# Minibinder design against a NinX family phage protein

The target was a NinX family phage protein from Comamonadaceae.

Target sequence: MSNKLIALHGAALDKACAFALGWKLHETANPKDAFYLTEGKPVLVDFWKPTQSARQCMRLMLDHSIGTRPIGKTGIWQATIETDTQTFEAKAKRLHEAVCRCFLMHQVAQGKISEDDVLHLN

Starting binder: MVLRKVKIGGLTLSLIEAKDGEVYLELNAKGKKFTIPAKPLENPDDYIEEGIDYLKFLKKNGSPEQVKIFFEKSFGAKLSDKDVEEIFKALKED

Predicted complex (target, then binder):
Amino acid sequence: MSNKLIALHGAALDKACAFALGWKLHETANPKDAFYLTEGKPVLVDFWKPTQSARQCMRLMLDHSIGTRPIGKTGIWQATIETDTQTFEAKAKRLHEAVCRCFLMHQVAQGKISEDDVLHLN
Amino acid sequence: MVLRKVKIGGLTLSLIEAKDGEVYLELNAKGKKFTIPAKPLENPDDYIEEGIDYLKFLKKNGSPEQVKIFFEKSFGAKLSDKDVEEIFKALKED
Repeated sequence: MSNKLIALHGAALDKACAFALGWKLHETANPKDAFYLTEGKPVLVDFWKPTQSARQCMRLMLDHSIGTRPIGKTGIWQATIETDTQTFEAKAKRLHEAVCRCFLMHQVAQGKISEDDVLHLN
Repeated sequence: MVLRKVKIGGLTLSLIEAKDGEVYLELNAKGKKFTIPAKPLENPDDYIEEGIDYLKFLKKNGSPEQVKIFFEKSFGAKLSDKDVEEIFKALKED
């Protein structure tokens, strides 16, 4: 897994997670109004912020079986996805970033999105 | 049966249980009603809370075009510019 994926944060990480969910970007005449096409309803780009939103982050955790734990007294969080064959781990000072990175790493490994596609989003 | 009802500005969002046990969100804008198409929900409380979060975001930061996108894409509705304007005004009420 490249150092470039580990460095994603903030809005770049938010967008990467949307594409890792299989959502398609729909651009509008005013870029502020851009939204993701999902299976259910549109999700405005400005609204999708799993690195900040507790509800959106929790949805990722529940839907993808992502565990979290603090690492001692370091102030660092670890997120983990365990499959029958692999363990995916990501660390960050911010809990939501650890979760989102772990999710992204898992989706890349599962072939849901390529690393190159993720890095070209920004 | 109305399981929960919340007002956001001049809009009322209701979580409704149909006779077959499925739940729906109903949005009432000054008497005009919009329903998200029925589908099975894993957690009804999360369903309405997602709607509340989205509408609060639109109330605080939204534009008329974003409101139009939400209503048309989520409800399958076809809205005139006047409809969008009325809904937007209702959302912005205190």

All structures and effects on binding described here were computed, and none was tested by experiment.

## 1. Positions 53 and 65

Changing the binder from D to E at position 53 and E to K at position 65 was predicted to destabilize the complex. In the starting design, D53 in the first helix packed against target F47 and formed a salt bridge with target R55, while E65 in the second helix lay against target D33. The variant had no reliable docking arrangement, so neither the longer acid nor the charge reversal could be singled out. The starting design remained the incumbent, the best design so far.

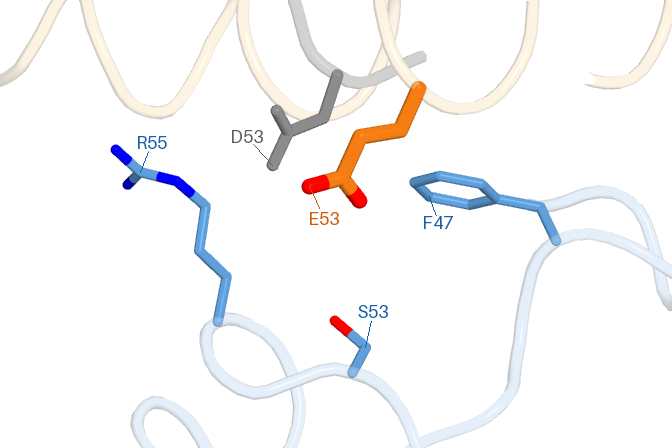
D to E at binder position 53 near target F47, S53 and R55, with the old side chain gray, the new one orange and target residues blue. The close-ups each come from a single predicted structure, whose polar contacts are dashed; the text follows the consensus of the predictions, so the two can differ.

## 2. Positions 54 and 58

A variant with Y to W at position 54 and L to F at position 58 came out behind in the prediction. Binder Y54 had rested on target V43, L44 and F47 and hydrogen-bonded to the backbone of P42 and L44, whereas its helix neighbor L58 only grazed target L44. Tryptophan lacks tyrosine's hydroxyl, and both replacements added bulk, which may have spoiled a close fit. The model could not place the variant with confidence, and it was dropped.

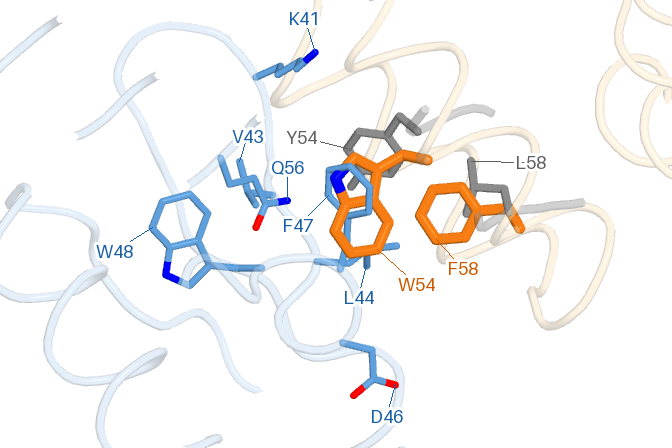
Y to W at position 54 and L to F at position 58, overlaid on the earlier pose near target V43, L44 and F47.

## 3. Positions 66 and 73

Q to R at position 66 and K to F at position 73, both in the second helix, were together predicted to stabilize the complex. Like the glutamine, R66 hydrogen-bonded to the backbone of target K32 and packed on L44, but its positive charge also allowed salt bridges with target D33 and D46. Binder K73 had touched only target P42, while F73 spread across F35, L37 and P42, a nonpolar strand surface well suited to an aromatic ring. Either change could have supplied the gain, and both entered the new incumbent.

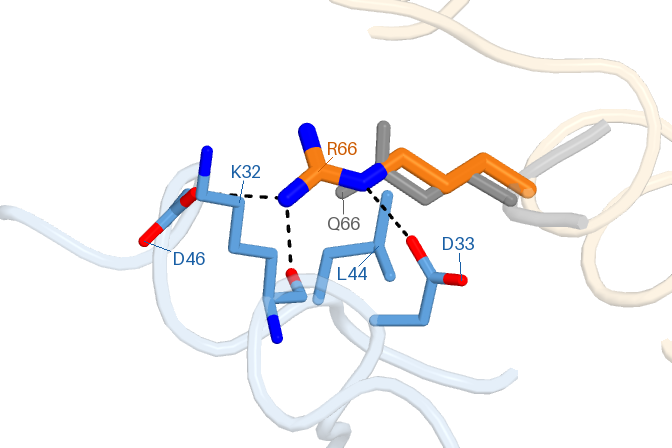
Q to R at position 66, with target K32, D33, L44 and D46.

## 4. Positions 49 and 57

With E to Y at position 49 and F to W at position 57, the design fell far behind in the prediction. Binder E49 had formed a salt bridge with target R55, and F57 had packed against target L44, D46 and F47. Losing the charge or crowding that surface with a larger ring could each have hurt, but no dependable pose emerged to distinguish them. Neither change was kept.

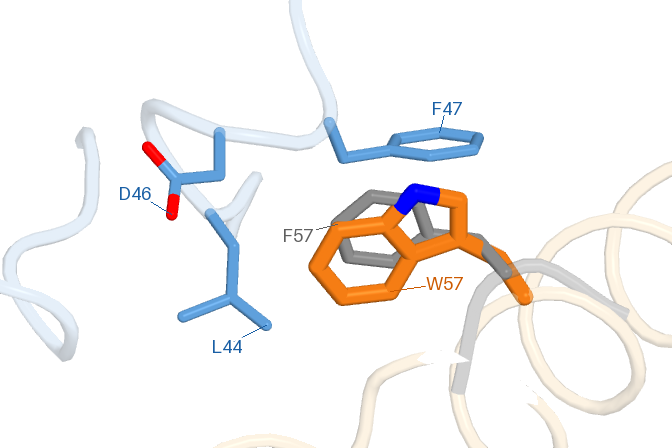
F to W at position 57, with target L44, D46 and F47.

## 5. Positions 50 and 66

The pairing of E to L at position 50 with R to F at position 66 was predicted to destabilize the complex severely. In the incumbent, E50 paired with target K41 and R59, and R66 with target D33 and D46. Nonpolar side chains cannot make those salt bridges, which plausibly explained why the variant found no convincing placement. The incumbent stood.

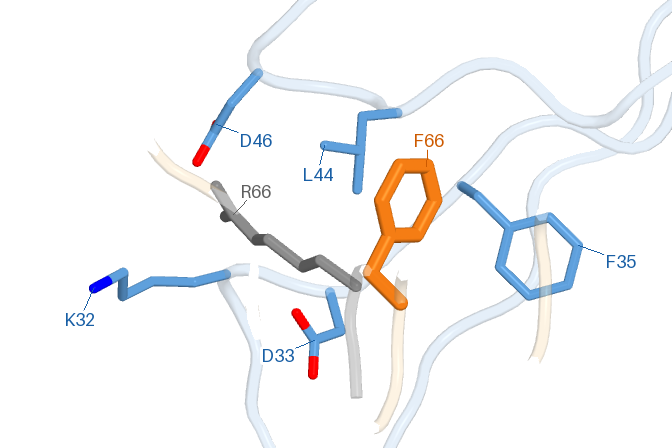
R to F at position 66, with target K32, D33, F35, L44 and D46.

## 6. Position 36

On its own, I to R at position 36 came out behind in the prediction and was set aside. Binder I36, in the fourth strand, had no consistent contact with the target, and the arginine variant could not be docked reliably. The contacts did not explain the loss.

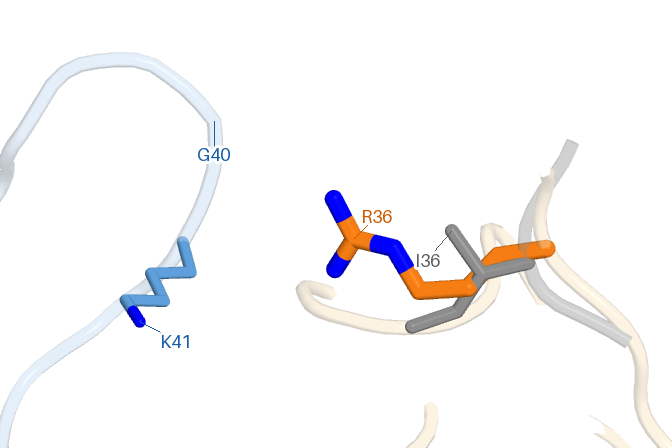
I to R at position 36, with target G40 and K41.

## 7. Positions 66 and 73

Substantial destabilization was predicted for R to N at position 66 combined with F to R at position 73. Asparagine is short and neutral, so it could not reproduce the salt bridges from binder R66 to target D33 and D46. The other change put a charge where F73 had covered target F35, L37 and P42. Both seemed poor chemical matches, although the variant's pose was too uncertain to confirm this. R66 and F73 stayed.

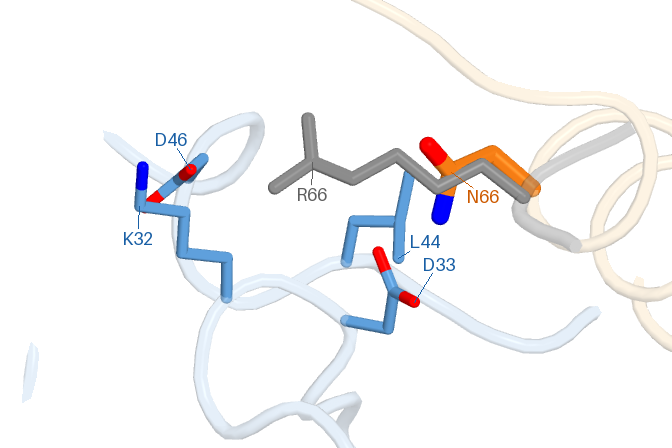
R to N at position 66, overlaid on the earlier pose beside target K32, D33, L44 and D46.

## 8. Positions 49, 54, 66 and 70

This variant combined E to Q at position 49, Y to W at position 54, R to K at position 66 and F to G at position 70, and it came out far behind in the prediction. It removed the charge facing target R55, the tyrosine that bonded to the backbone of target L44, and the arginine spanning target D33 and D46. Binder F70 had only brushed target K41 and P42, but glycine can weaken a helix. With no trustworthy pose, the causes could not be separated, and all the changes were discarded.

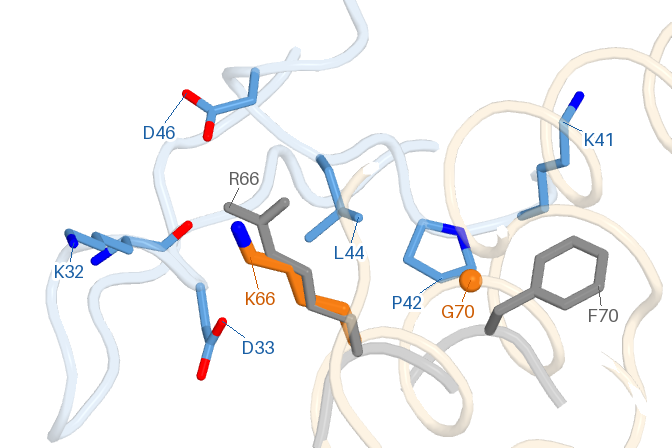
R to K at position 66 and F to G at position 70, overlaid on the earlier pose near target K32, D33, K41, P42, L44 and D46.

## 9. Positions 41 and 46

The design moved ahead in the prediction with L to H at position 41 and D to M at position 46. Loop position 41 made no lasting target contact with either residue. Binder D46 had formed a salt bridge with target R59, whereas M46 packed along the target helix against R55, M58, R59 and L62. Meanwhile, binder E42 gained a salt bridge with R59, and E50 packed on R55. The variant may have benefited from adding nonpolar contact while keeping R59 paired, though the methionine was not tested alone. It became the incumbent.

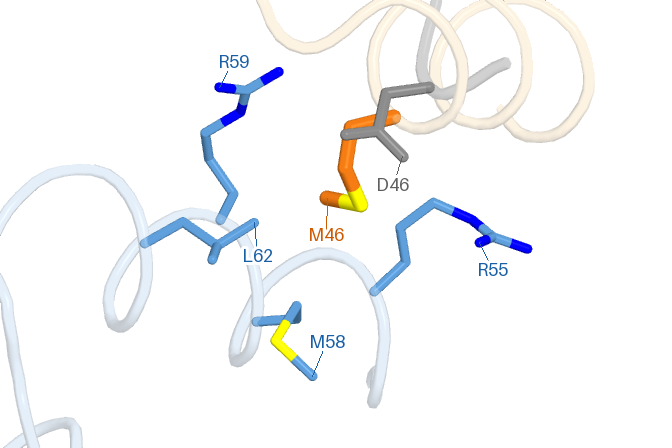
D to M at position 46, with target R55, M58, R59 and L62.

## 10. Position 65

The single change E to Q at position 65 was predicted to stabilize the complex and was carried forward. Both side chains made only glancing contact with target D33, so no new interaction accounted for the gain. Removing a negative charge near that aspartate may have eased repulsion.

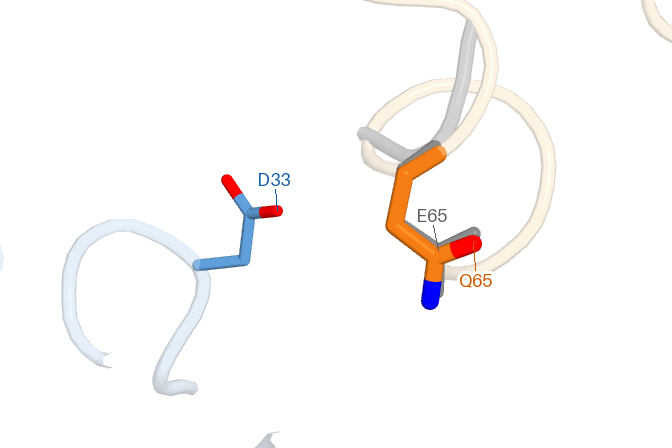
E to Q at position 65, with target D33.

## 11. Positions 36 and 47

I to R at position 36 together with Y to E at position 47 left the design far behind in the prediction. Binder R36 reached the backbone of target G40 with a hydrogen bond. Binder Y47 had only skimmed target K41 and R59, while E47 formed a salt bridge with R59, and E50 gained one with K41. These apparently favorable contacts did not explain the result, and the variant was rejected.

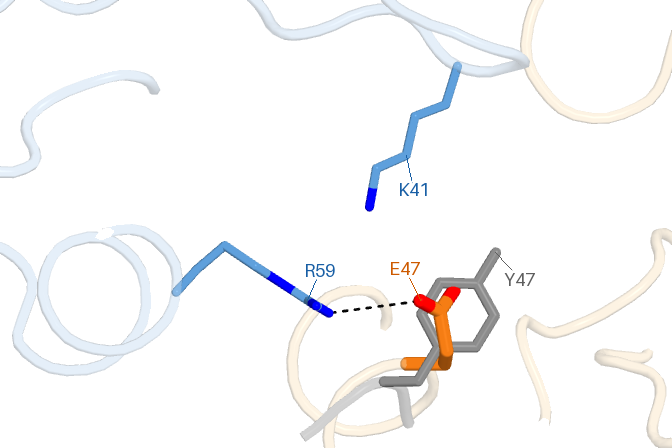
Y to E at position 47, with target K41 and R59.

## 12. Positions 39 and 50

K to P at position 39 and E to D at position 50 were jointly predicted to destabilize the complex. Proline removed a binder loop charge that had sat uncomfortably near target R59 but paired with target D63. The shorter D50 kept its salt bridge to R59 and stopped packing on target R55. Binder M46 also left R55, and D53 lost its salt bridge there. A new backbone hydrogen bond between M46 and R59 and packing of D53 on target F47 apparently did not compensate. The incumbent was retained.

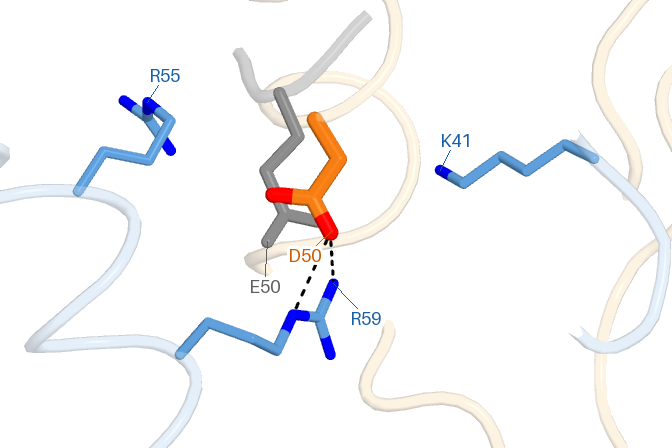
E to D at position 50, with target K41, R55 and R59.

## 13. Positions 50 and 80

When E to D at position 50 was paired with S to T at position 80, the variant came out far behind in the prediction. Loop position 80 stayed clear of the target. Binder D50 formed salt bridges with target R55 and R59, but D53 again gave up its bridge to R55 and packed on target F47. That rearrangement may have been costly, although it did not account for the size of the loss. Neither change was adopted.

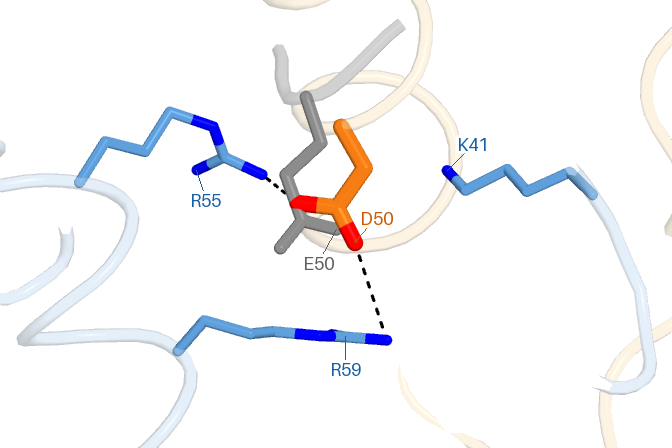
E to D at position 50, with target K41, R55 and R59.

## 14. Positions 36 and 76

The prediction for I to R at position 36 with G to K at position 76 was strong destabilization of the complex. Binder R36 again hydrogen-bonded to the backbone of target G40, while loop position 76 had no persistent contact before or after. Elsewhere, binder E42 lost its salt bridge with target R59, and E50 shifted its packing from target R55 to R59. This indirect disturbance may have contributed, and the incumbent held.

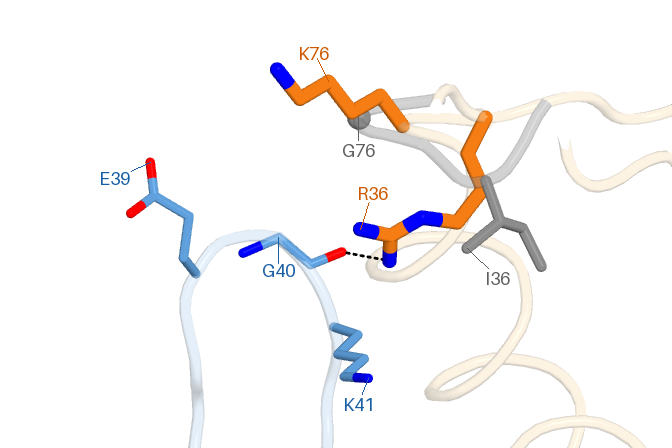
I to R at position 36 and G to K at position 76, with target E39, G40 and K41.

## 15. Positions 11, 36, 39 and 76

A variant carrying L to F at position 11, I to R at position 36, K to P at position 39 and G to K at position 76 came out ahead in the prediction. Binder F11, in the second strand, and K76 made no regular target contact, and R36 only brushed target E39, G40 and K41. P39 removed both the like-charge encounter with target R59 and the salt bridge to D63, while M46 lost its packing on target R55.

The variant differed from the previous one only by F11 and P39, so one or both reversed the outcome. Relief of repulsion, a stiffer loop or better packing within the binder were possible reasons, but the contacts did not settle it. All four changes passed into the incumbent.

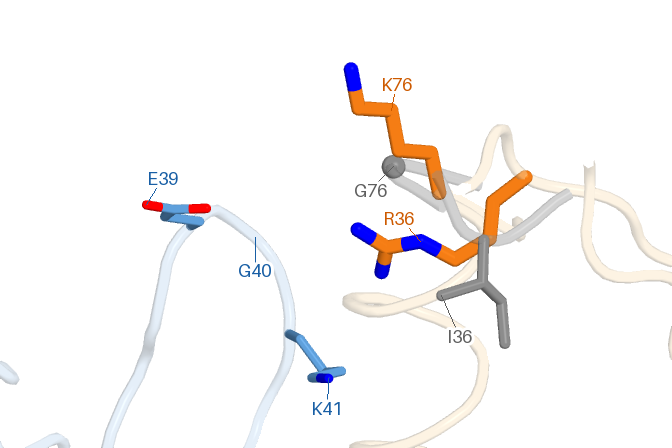
I to R at position 36 and G to K at position 76, with target E39, G40 and K41.

## 16. Positions 47 and 50

Y to E at position 47 plus E to D at position 50 was predicted to destabilize the complex. Binder E47 formed a salt bridge with target K41, which the tyrosine had hardly touched, and D50 paired with target R55 and R59. Once more, binder D53 traded its bridge to R55 for packing on target F47, possibly outweighing the new charge pairs. The variant was not kept.

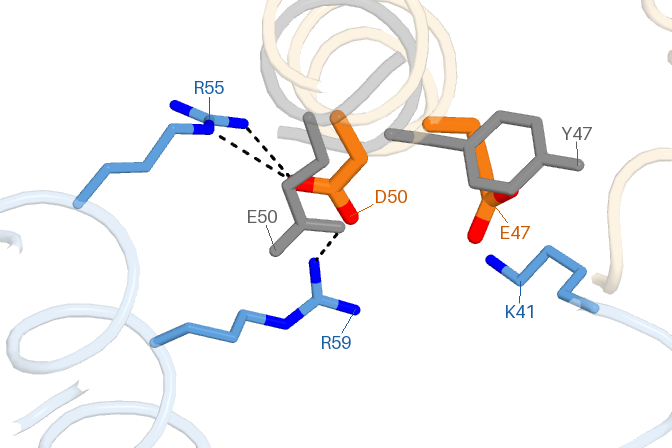
E to D at position 50 and Y to E at position 47, with target K41, R55 and R59.

## 17. Positions 42 and 50

Combining E to L at position 42 with E to D at position 50 put the design behind in the prediction. Binder L42 only grazed target R59, where glutamate had formed a salt bridge. D50 still paired with R59, but neither it nor E49 packed on target R55, and D53 again swapped its bridge to R55 for contact with target F47. Binder R36 gained a hydrogen bond to the backbone of target E39. The weaker engagement of both target arginines probably mattered more, and the incumbent remained.

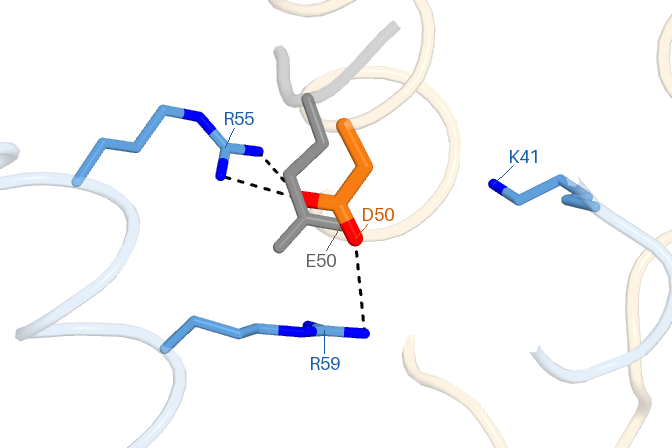
E to D at position 50, with target K41, R55 and R59.

## 18. Positions 57 and 69

F to L at position 57 and I to V at position 69 were predicted to destabilize the complex greatly. Binder F57 had covered target L44, D46 and F47, and I69 had packed on target F35 and P42. The smaller side chains may have left gaps at both sites, though no credible pose was available to show it. Both changes were dropped.

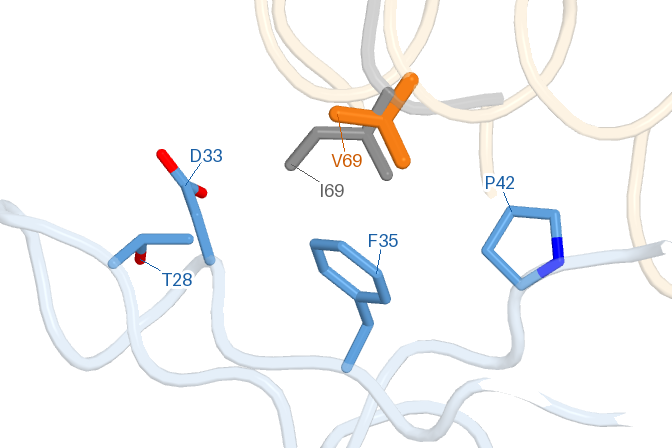
I to V at position 69, with target T28, D33, F35 and P42.

## The final design

The best design overall was variant 15, which also carried the changes from variants 3, 9 and 10. It came out far ahead of the starting design in the prediction, with a confidently modeled interface.

Final binder: MVLRKVKIGGFTLSLIEAKDGEVYLELNAKGKKFTRPAPPHENPDMYIEEGIDYLKFLKKNGSPQRVKIFFEFSFKAKLSDKDVEEIFKALKED

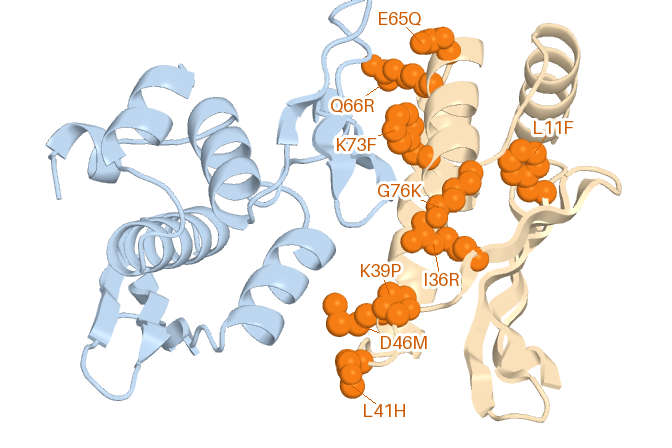
The final complex, with the target pale blue, the binder pale orange and side chains that differ from the start shown as orange spheres.

## What the predictions favored

Facing target R55 and R59, the predictions favored acidic binder residues: E49 and D53 paired with R55, and E42 and E50 with R59, against which M46 also packed. Length appeared to matter, since every variant with D50 lost the bridge from D53 to R55 and fell behind, although D50 was never tried alone. Near target D33 and D46, the preference was for a long, positive R66, with neutral Q65 in place of an acid.

On the target's nonpolar surface, the predictions favored closely fitted aromatic and aliphatic side chains. Binder Y54 covered target V43, L44 and F47 and bonded to the L44 backbone, F57 lay on L44, D46 and F47, I69 on F35 and P42, and F73 on F35, L37 and P42.

Combinations that put tryptophan at binder position 54 or 57, shrank 57 and 69, replaced R66 or neutralized the acids at 42, 49 or 50 were all disfavored. Extra salt bridges from E47 did not bring a predicted gain, and R36 and K76 were favored only in the company of F11 and P39.